# Mutations in a nanobody directed at Maturase K

Target, Maturase K from Rotaria: MLNLEELTLFISVIRSDTPYIDGNQLYDKVLNYMPRLNKFIFSIRTRIMNDYCNAIISLPSNSDIRNSFIKRGIHSIDTYADDQLINNRGNCHVYSLPYEFQEFLFMSNCFQGGNFDKVRLLSMDDIRPFEHELFKIIAKDFPFLQQLSIYNDKAQKNKQHYSSTLITFNHLFKLNLFCAHHDYIIQFLSENNTCLPCLTNLIIIYERLRIITHDFTNDMTRRNCTKIKSLVTCQPLVGTQNFYSYFPSL

Starting nanobody, numbered sequentially along the chain: EVQLVESGGGVVQPGGSLRLSCAASGFDFDLNIMYWYRQAAGIERELIASIYGFSRTKYVDSVKGRFTISRDNSENTMYLQMNSLRAEDTGLYYCASTQLISVGEPFPDYLYWGQGTLVTVSS

The two are predicted to dock like this:
Amino acid sequence: MLNLEELTLFISVIRSDTPYIDGNQLYDKVLNYMPRLNKFIFSIRTRIMNDYCNAIISLPSNSDIRNSFIKRGIHSIDTYADDQLINNRGNCHVYSLPYEFQEFLFMSNCFQGGNFDKVRLLSMDDIRPFEHELFKIIAKDFPFLQQLSIYNDKAQKNKQHYSSTLITFNHLFKLNLFCAHHDYIIQFLSENNTCLPCLTNLIIIYERLRIITHDFTNDMTRRNCTKIKSLVTCQPLVGTQNFYSYFPSL
Amino acid sequence: EVQLVESGGGVVQPGGSLRLSCAASGFDFDLNIMYWYRQAAGIERELIASIYGFSRTKYVDSVKGRFTISRDNSENTMYLQMNSLRAEDTGLYYCASTQLISVGEPFPDYLYWGQGTLVTVSS
Repeated sequence: MLNLEELTLFISVIRSDTPYIDGNQLYDKVLNYMPRLNKFIFSIRTRIMNDYCNAIISLPSNSDIRNSFIKRGIHSIDTYADDQLINNRGNCHVYSLPYEFQEFLFMSNCFQGGNFDKVRLLSMDDIRPFEHELFKIIAKDFPFLQQLSIYNDKAQKNKQHYSSTLITFNHLFKLNLFCAHHDYIIQFLSENNTCLPCLTNLIIIYERLRIITHDFTNDMTRRNCTKIKSLVTCQPLVGTQNFYSYFPSL
Repeated sequence: EVQLVESGGGVVQPGGSLRLSCAASGFDFDLNIMYWYRQAAGIERELIASIYGFSRTKYVDSVKGRFTISRDNSENTMYLQMNSLRAEDTGLYYCASTQLISVGEPFPDYLYWGQGTLVTVSS
């Protein structure tokens, strides 16, 4: 390691009773042993899962985390972090700029935007609901996104949407809503909310879609479903004529 | 060919620790809800832990504070860290996952199951 000049690091770390990985910990455990290092590309996610620990963990701010990297000479970075534990959970993501990876994993509500032209796969996971304004940011900042997974079982607070402006994902072909509250089905598949011109692969709980579409008799999600060639669900189904008219490319 | 393969079982004294692993193949590991079940002799299989997404864990009361479920999607592997083991934790431990099916495929079982790994807690 003493002669290493380039390091690429794409990691997730789970912790129970210690705070997020910061620039000091990274230096002490890794970078201190690499004096010739001149290129460091990274994405580090720290996830606190404090299921049964009663200890109160003081969480660093985004500023504290950023400053810990700058103090160690790592300046081209960005970070977002939960500032308190919610249901004994906290998330922090620190990464180098420009973001070079094709995957952006486990995005929380603390994400504030950026330029992610190389990202093709995004997963979003939070115990707080994701709201419409975040998805607007994602469509803008991830212009070449191909795959999206939503892990959130909480209803959206702001369900009604007054804007006539559609959110468009021009390259999204795979959408995983299997672990998502039905509000996200409406968010992403309703023609009033989102345009998905390339959608071919949908992973979903079928019964939630059946209920939302009134057994496939309304057109709310029809346009976004016309090119779907793979519908993945957790149970077999015997489709009706209405169902197959909704999914003509199956 | 969907496979769930458990490992890490063995014999341990009360108060000891074990870490079980469940290696998954043949499906998209990132898409599924993962479970640990256990079965003591003469008893029905009991769900003991589940993980949904990255942060949403659930445990039965008898293992809370002692067991931790986690997953590493880069290795397609789920783990169960078992601490402070007791004699009543003895049993066959199974990993399980939700089944996802394409419309039009033959109907599989409700859950994918591993073969199980034996944990024995004895002095």

All structures and effects on binding were computed predictions rather than measurements.

## S102R

The mutation S102R lengthened a CDR3 residue that had only grazed target S230, L231 and V232. In this binder, it was predicted to boost binding, and the mutant became the running best. The arginine lay against target S230 and hydrogen-bonded to it, which probably outweighed the packing lost by binder L100 and V103.

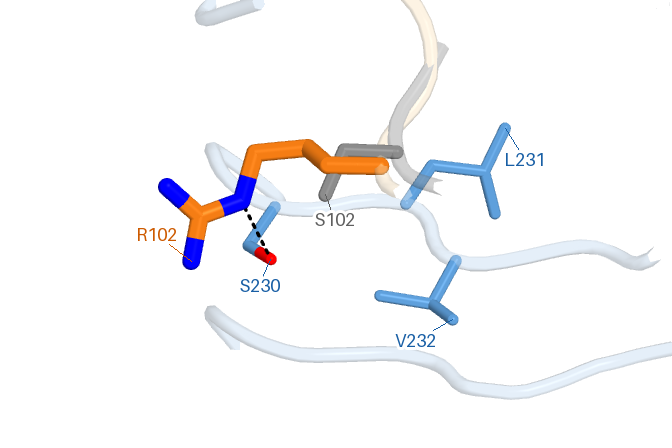
S102R beside target S230, L231 and V232, with the old side chain gray, the new one orange and target residues blue. These views use one predicted model apiece and draw its polar contacts as dashes; a bond that most other predictions lack is treated as absent in the text.

## V103D

V103D replaced a CDR3 valine that paired backbones with target L231 and rested against L231 and L237. The mutant was predicted to bind far more loosely and was discarded. It could not be placed reliably on the target, plausibly because a carboxylate is costly to bury among leucines.

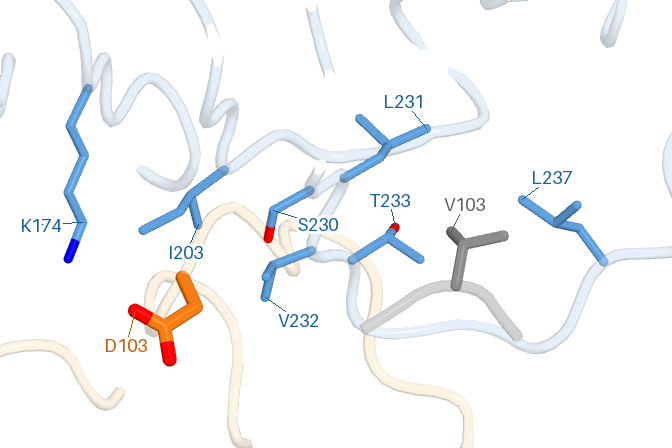
V103D superimposed on the earlier pose, near target L231, T233 and L237.

## L31R and G53K

L31R altered a CDR1 leucine touching target I203, while G53K altered a CDR2 glycine skimming target D125 and Y151. With both mutations, modelled affinity fell sharply, and neither was kept. No dependable binding geometry emerged. Either long, charged side chain might have crowded the interface.

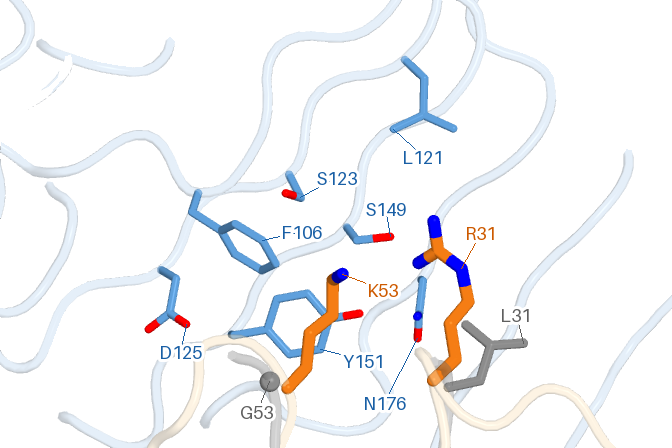
L31R and G53K superimposed on the earlier pose, near target D125, Y151 and N176.

## F107N

F107N removed a CDR3 ring lying across target C234, Q235 and P236. In this binder, it reduced predicted binding and was dropped. The resulting pose was uncertain, but a small amide would probably cover the proline and its neighbours less well.

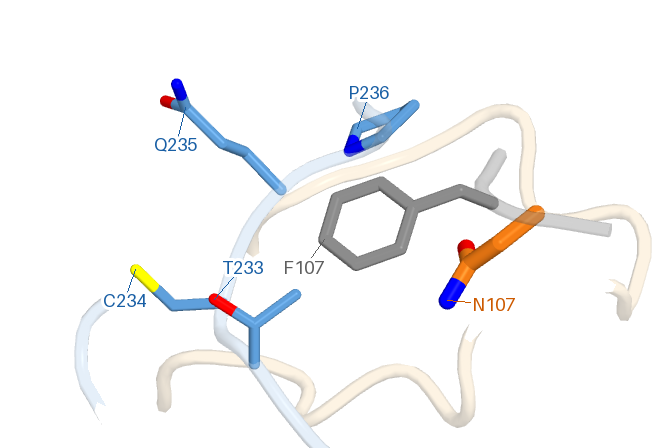
F107N beside target C234, Q235 and P236.

## L31V

L31V shortened the CDR1 side chain that touched target I203. This mutant was predicted to bind more tightly and became the running best. Valine retained I203 and added target N176, suggesting that a compact hydrophobic residue fitted better. Elsewhere, binder Y59 gained packing against target D51, while binder Y52 lost contact with target D153.

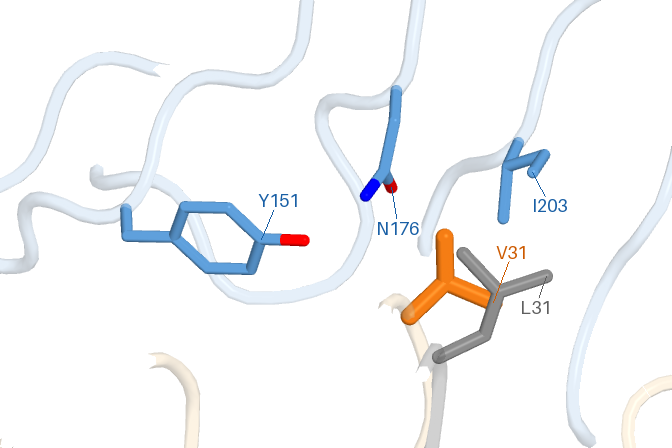
L31V beside target Y151, N176 and I203.

## I101V

I101V trimmed a CDR3 residue whose backbone paired with that of target T233. With this mutation, computed affinity rose, and valine was carried forward. The pairing persisted, and binder R56 and R102 gained hydrogen bonds to target N152 and the K229 backbone, respectively. The benefit may have been indirect, since the residue's own contacts were unchanged.

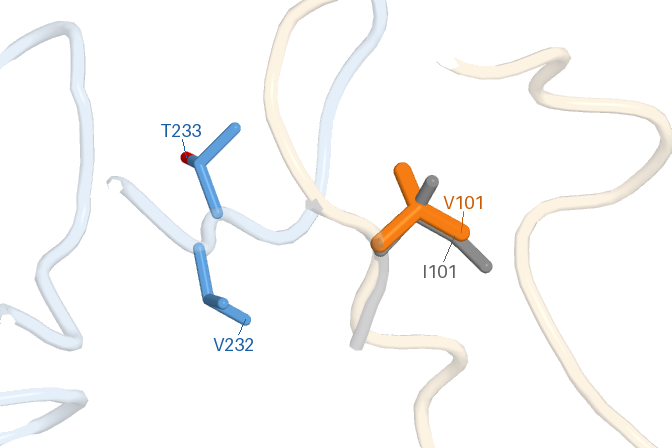
I101V beside target V232 and T233.

## R102Q

R102Q neutralised the CDR3 arginine that lay against target S230 and bonded to the K229 backbone. In this binder, it left predicted binding essentially unaltered, so arginine stayed. Glutamine packed against and hydrogen-bonded to target S230, suggesting that reach and polarity mattered more here than charge.

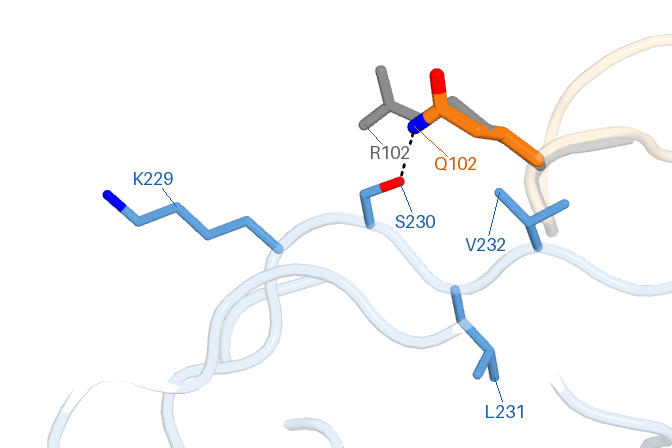
R102Q beside target K229 and S230.

## S55E

S55E replaced a CDR2 serine that hydrogen-bonded to target D125 and, through its own backbone, to target R89. The mutant was expected to bind much more loosely and was set aside. Glutamate kept the backbone bond and reached target M49 and N91, but placed its negative charge near D125. Exchanging a hydrogen bond for repulsion probably outweighed the added contacts.

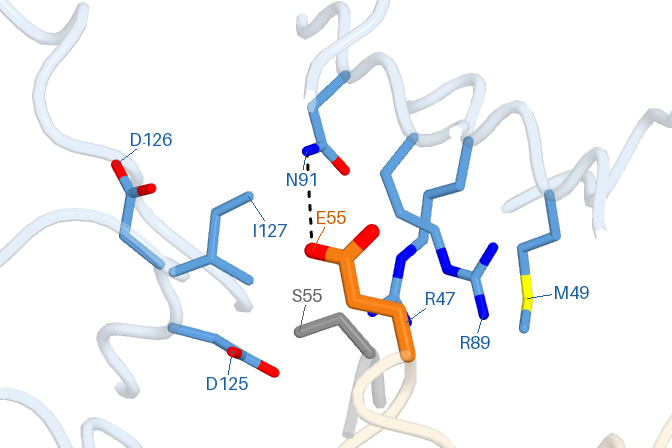
S55E beside target M49, R89, N91 and D125.

## Y59V

Y59V removed a CDR2 tyrosine that leaned on and hydrogen-bonded to target D51. The binder's modelled affinity fell, and tyrosine was retained. Valine made no persistent target contact, presumably being too short, and binder T57 also lost its bond to target D51.

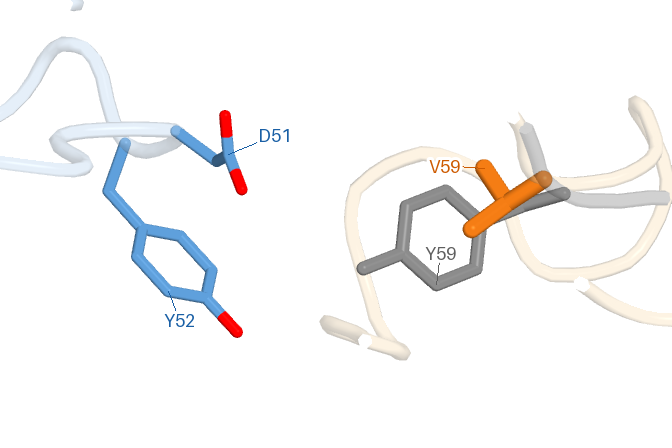
Y59V beside target D51 and Y52.

## Y52F and F54V

Y52F and F54V were made together in CDR2. Binder Y52 had contacted target Y151 and C179, hydrogen-bonding to the latter's backbone; binder F54 had touched target F106 and bonded through its backbone to target D125. The double mutant was predicted to bind more tightly and became the running best.

Phenylalanine gave up the hydrogen bond but extended its packing to target D153, while valine kept the old contacts and added target R47. The fit may have become closer, although neither mutation could be credited alone.

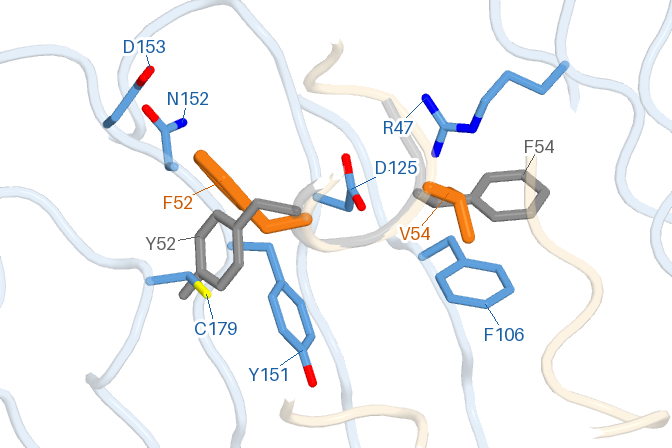
Y52F and F54V beside target R47, F106, Y151, D153 and C179.

## G53K

G53K, now alone, replaced the CDR2 glycine that lightly brushed target D125 and Y151. In this binder, it greatly reduced predicted binding and was rejected. No reliable pose was obtained. Lack of room may have overridden any attraction to D125, and could also account for the earlier result alongside L31R.

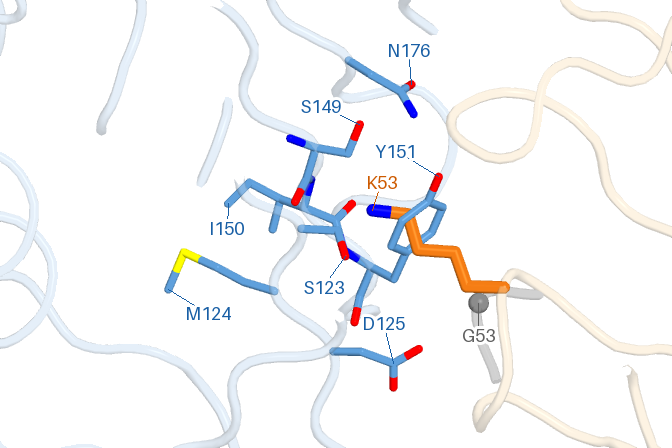
G53K superimposed on the earlier pose, near target D125 and Y151.

## G53Y

G53Y put an uncharged ring in place of the same glycine beside target D125 and Y151. The mutant was predicted to bind far more loosely, so glycine remained. Tyrosine contacted both residues, but binder F52 lost its packing against target Y151 and D153, and binder V31 lost target N176. Bulk here apparently displaced neighbouring contacts.

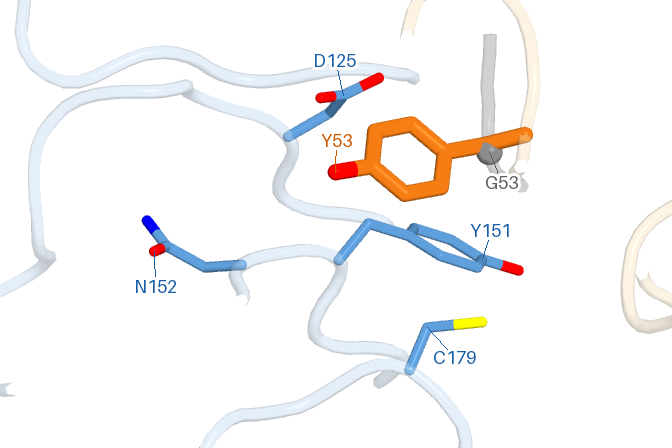
G53Y beside target D125, Y151 and C179.

## F52D and S55Y

In CDR2, F52D removed the ring contacting target Y151, D153 and C179, while S55Y replaced the serine bonded to target R89 and D125. Computed affinity fell steeply, and the pair was discarded. Aspartate found no lasting contact; tyrosine reached target R47 and M49 but lost the D125 bond. Binder D30 and V31 also lost contacts, suggesting that one or both mutations had unsettled CDR1.

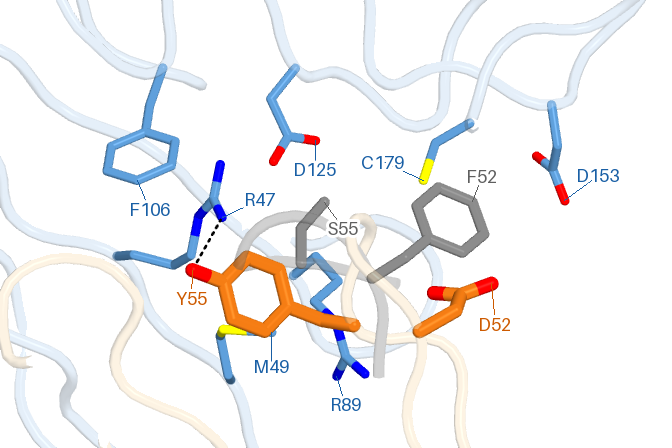
F52D and S55Y beside target R47, M49, D125, D153 and C179.

## Y110W

Y110W enlarged a CDR3 ring resting on target P236. In this binder, it made no appreciable difference to predicted binding, and tyrosine stayed. Tryptophan additionally touched target Q235, but either ring seemed sufficient to cover the proline.

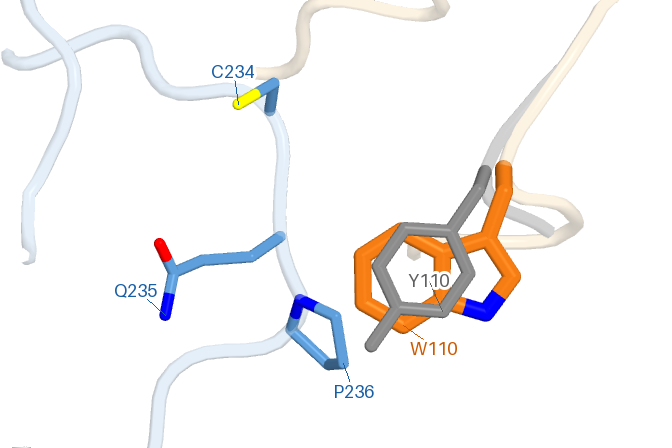
Y110W beside target Q235 and P236.

## V54Y

V54Y replaced the CDR2 valine that sat against target R47 and F106, its backbone bonded to target D125. The mutant was predicted to bind more loosely and was not kept. Tyrosine preserved those contacts and reached target S12, I14 and the V13 backbone. However, binder S55 lost its bond to D125 and binder V31 lost target N176, so accommodating the ring may have cost more than it added.

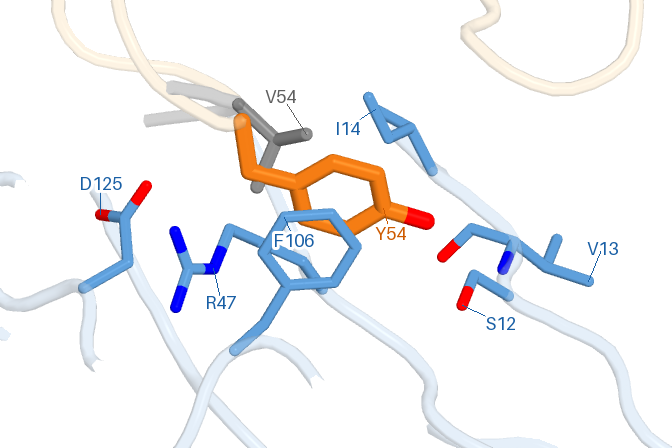
V54Y beside target S12, V13, I14, R47 and F106.

## I33V and F52Y

I33V shortened a CDR1 residue touching target F178 and C179, while F52Y restored the hydroxyl to the CDR2 ring against target Y151, D153 and C179. With both mutations, modelled affinity dropped markedly, and the running best stood. Valine scarcely reached F178 and C179, whereas tyrosine kept its packing and bonded to the D153 backbone. Lost hydrophobic contact at binder position 33 was a plausible cause, but the mutations were not tested separately.

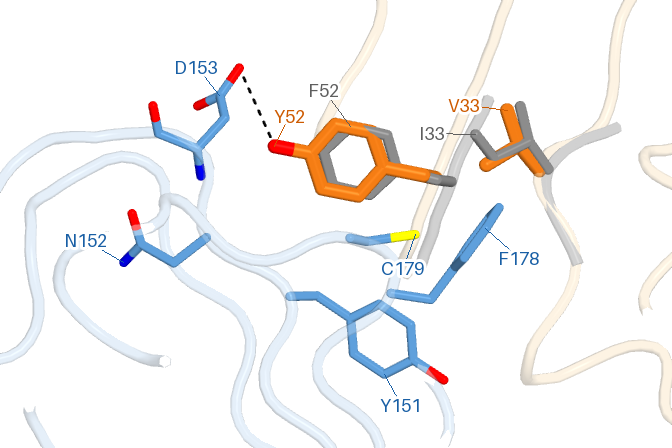
I33V and F52Y beside target Y151, D153, F178 and C179.

## The combination of L31V, Y52F, F54V, I101V and S102R

The best design overall carried these five mutations: EVQLVESGGGVVQPGGSLRLSCAASGFDFDVNIMYWYRQAAGIERELIASIFGVSRTKYVDSVKGRFTISRDNSENTMYLQMNSLRAEDTGLYYCASTQLVRVGEPFPDYLYWGQGTLVTVSS

It was predicted to bind far better than the starting nanobody, with a confidently modelled interface.

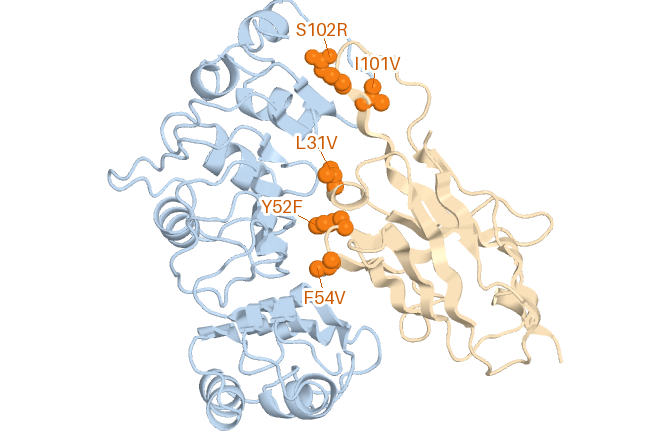
The whole final complex, with the target pale blue, the binder pale orange and side chains differing from the start as orange spheres.

In CDR3, the predictions favoured valines at 101 and 103, pairing backbones with target T233 and L231, with binder V103 also lying against hydrophobic target L237 and F243. They favoured a long polar side chain at 102, beside target S230, and phenylalanine at 107 over target P236, with tyrosine or tryptophan serving similarly at 110. In CDR1, the preferred combination placed a compact valine at 31 against target N176 and I203, and isoleucine at 33 against target F178 and C179.

In CDR2, they favoured phenylalanine at 52 together with valine at 54, glycine between them, and a small hydrogen-bond donor, serine, at 55 facing target D125. Tyrosine at 59 supplied the reach to target D51.

The changes to avoid, by these predictions, were acidic residues at binder positions 55 and 103, bulk at 53, tyrosine at 54 and loss of the rings at 59 and 107. Larger CDR2 side chains often made new contacts while existing ones disappeared, and the predictions favoured preserving the fit around target D125 and Y151.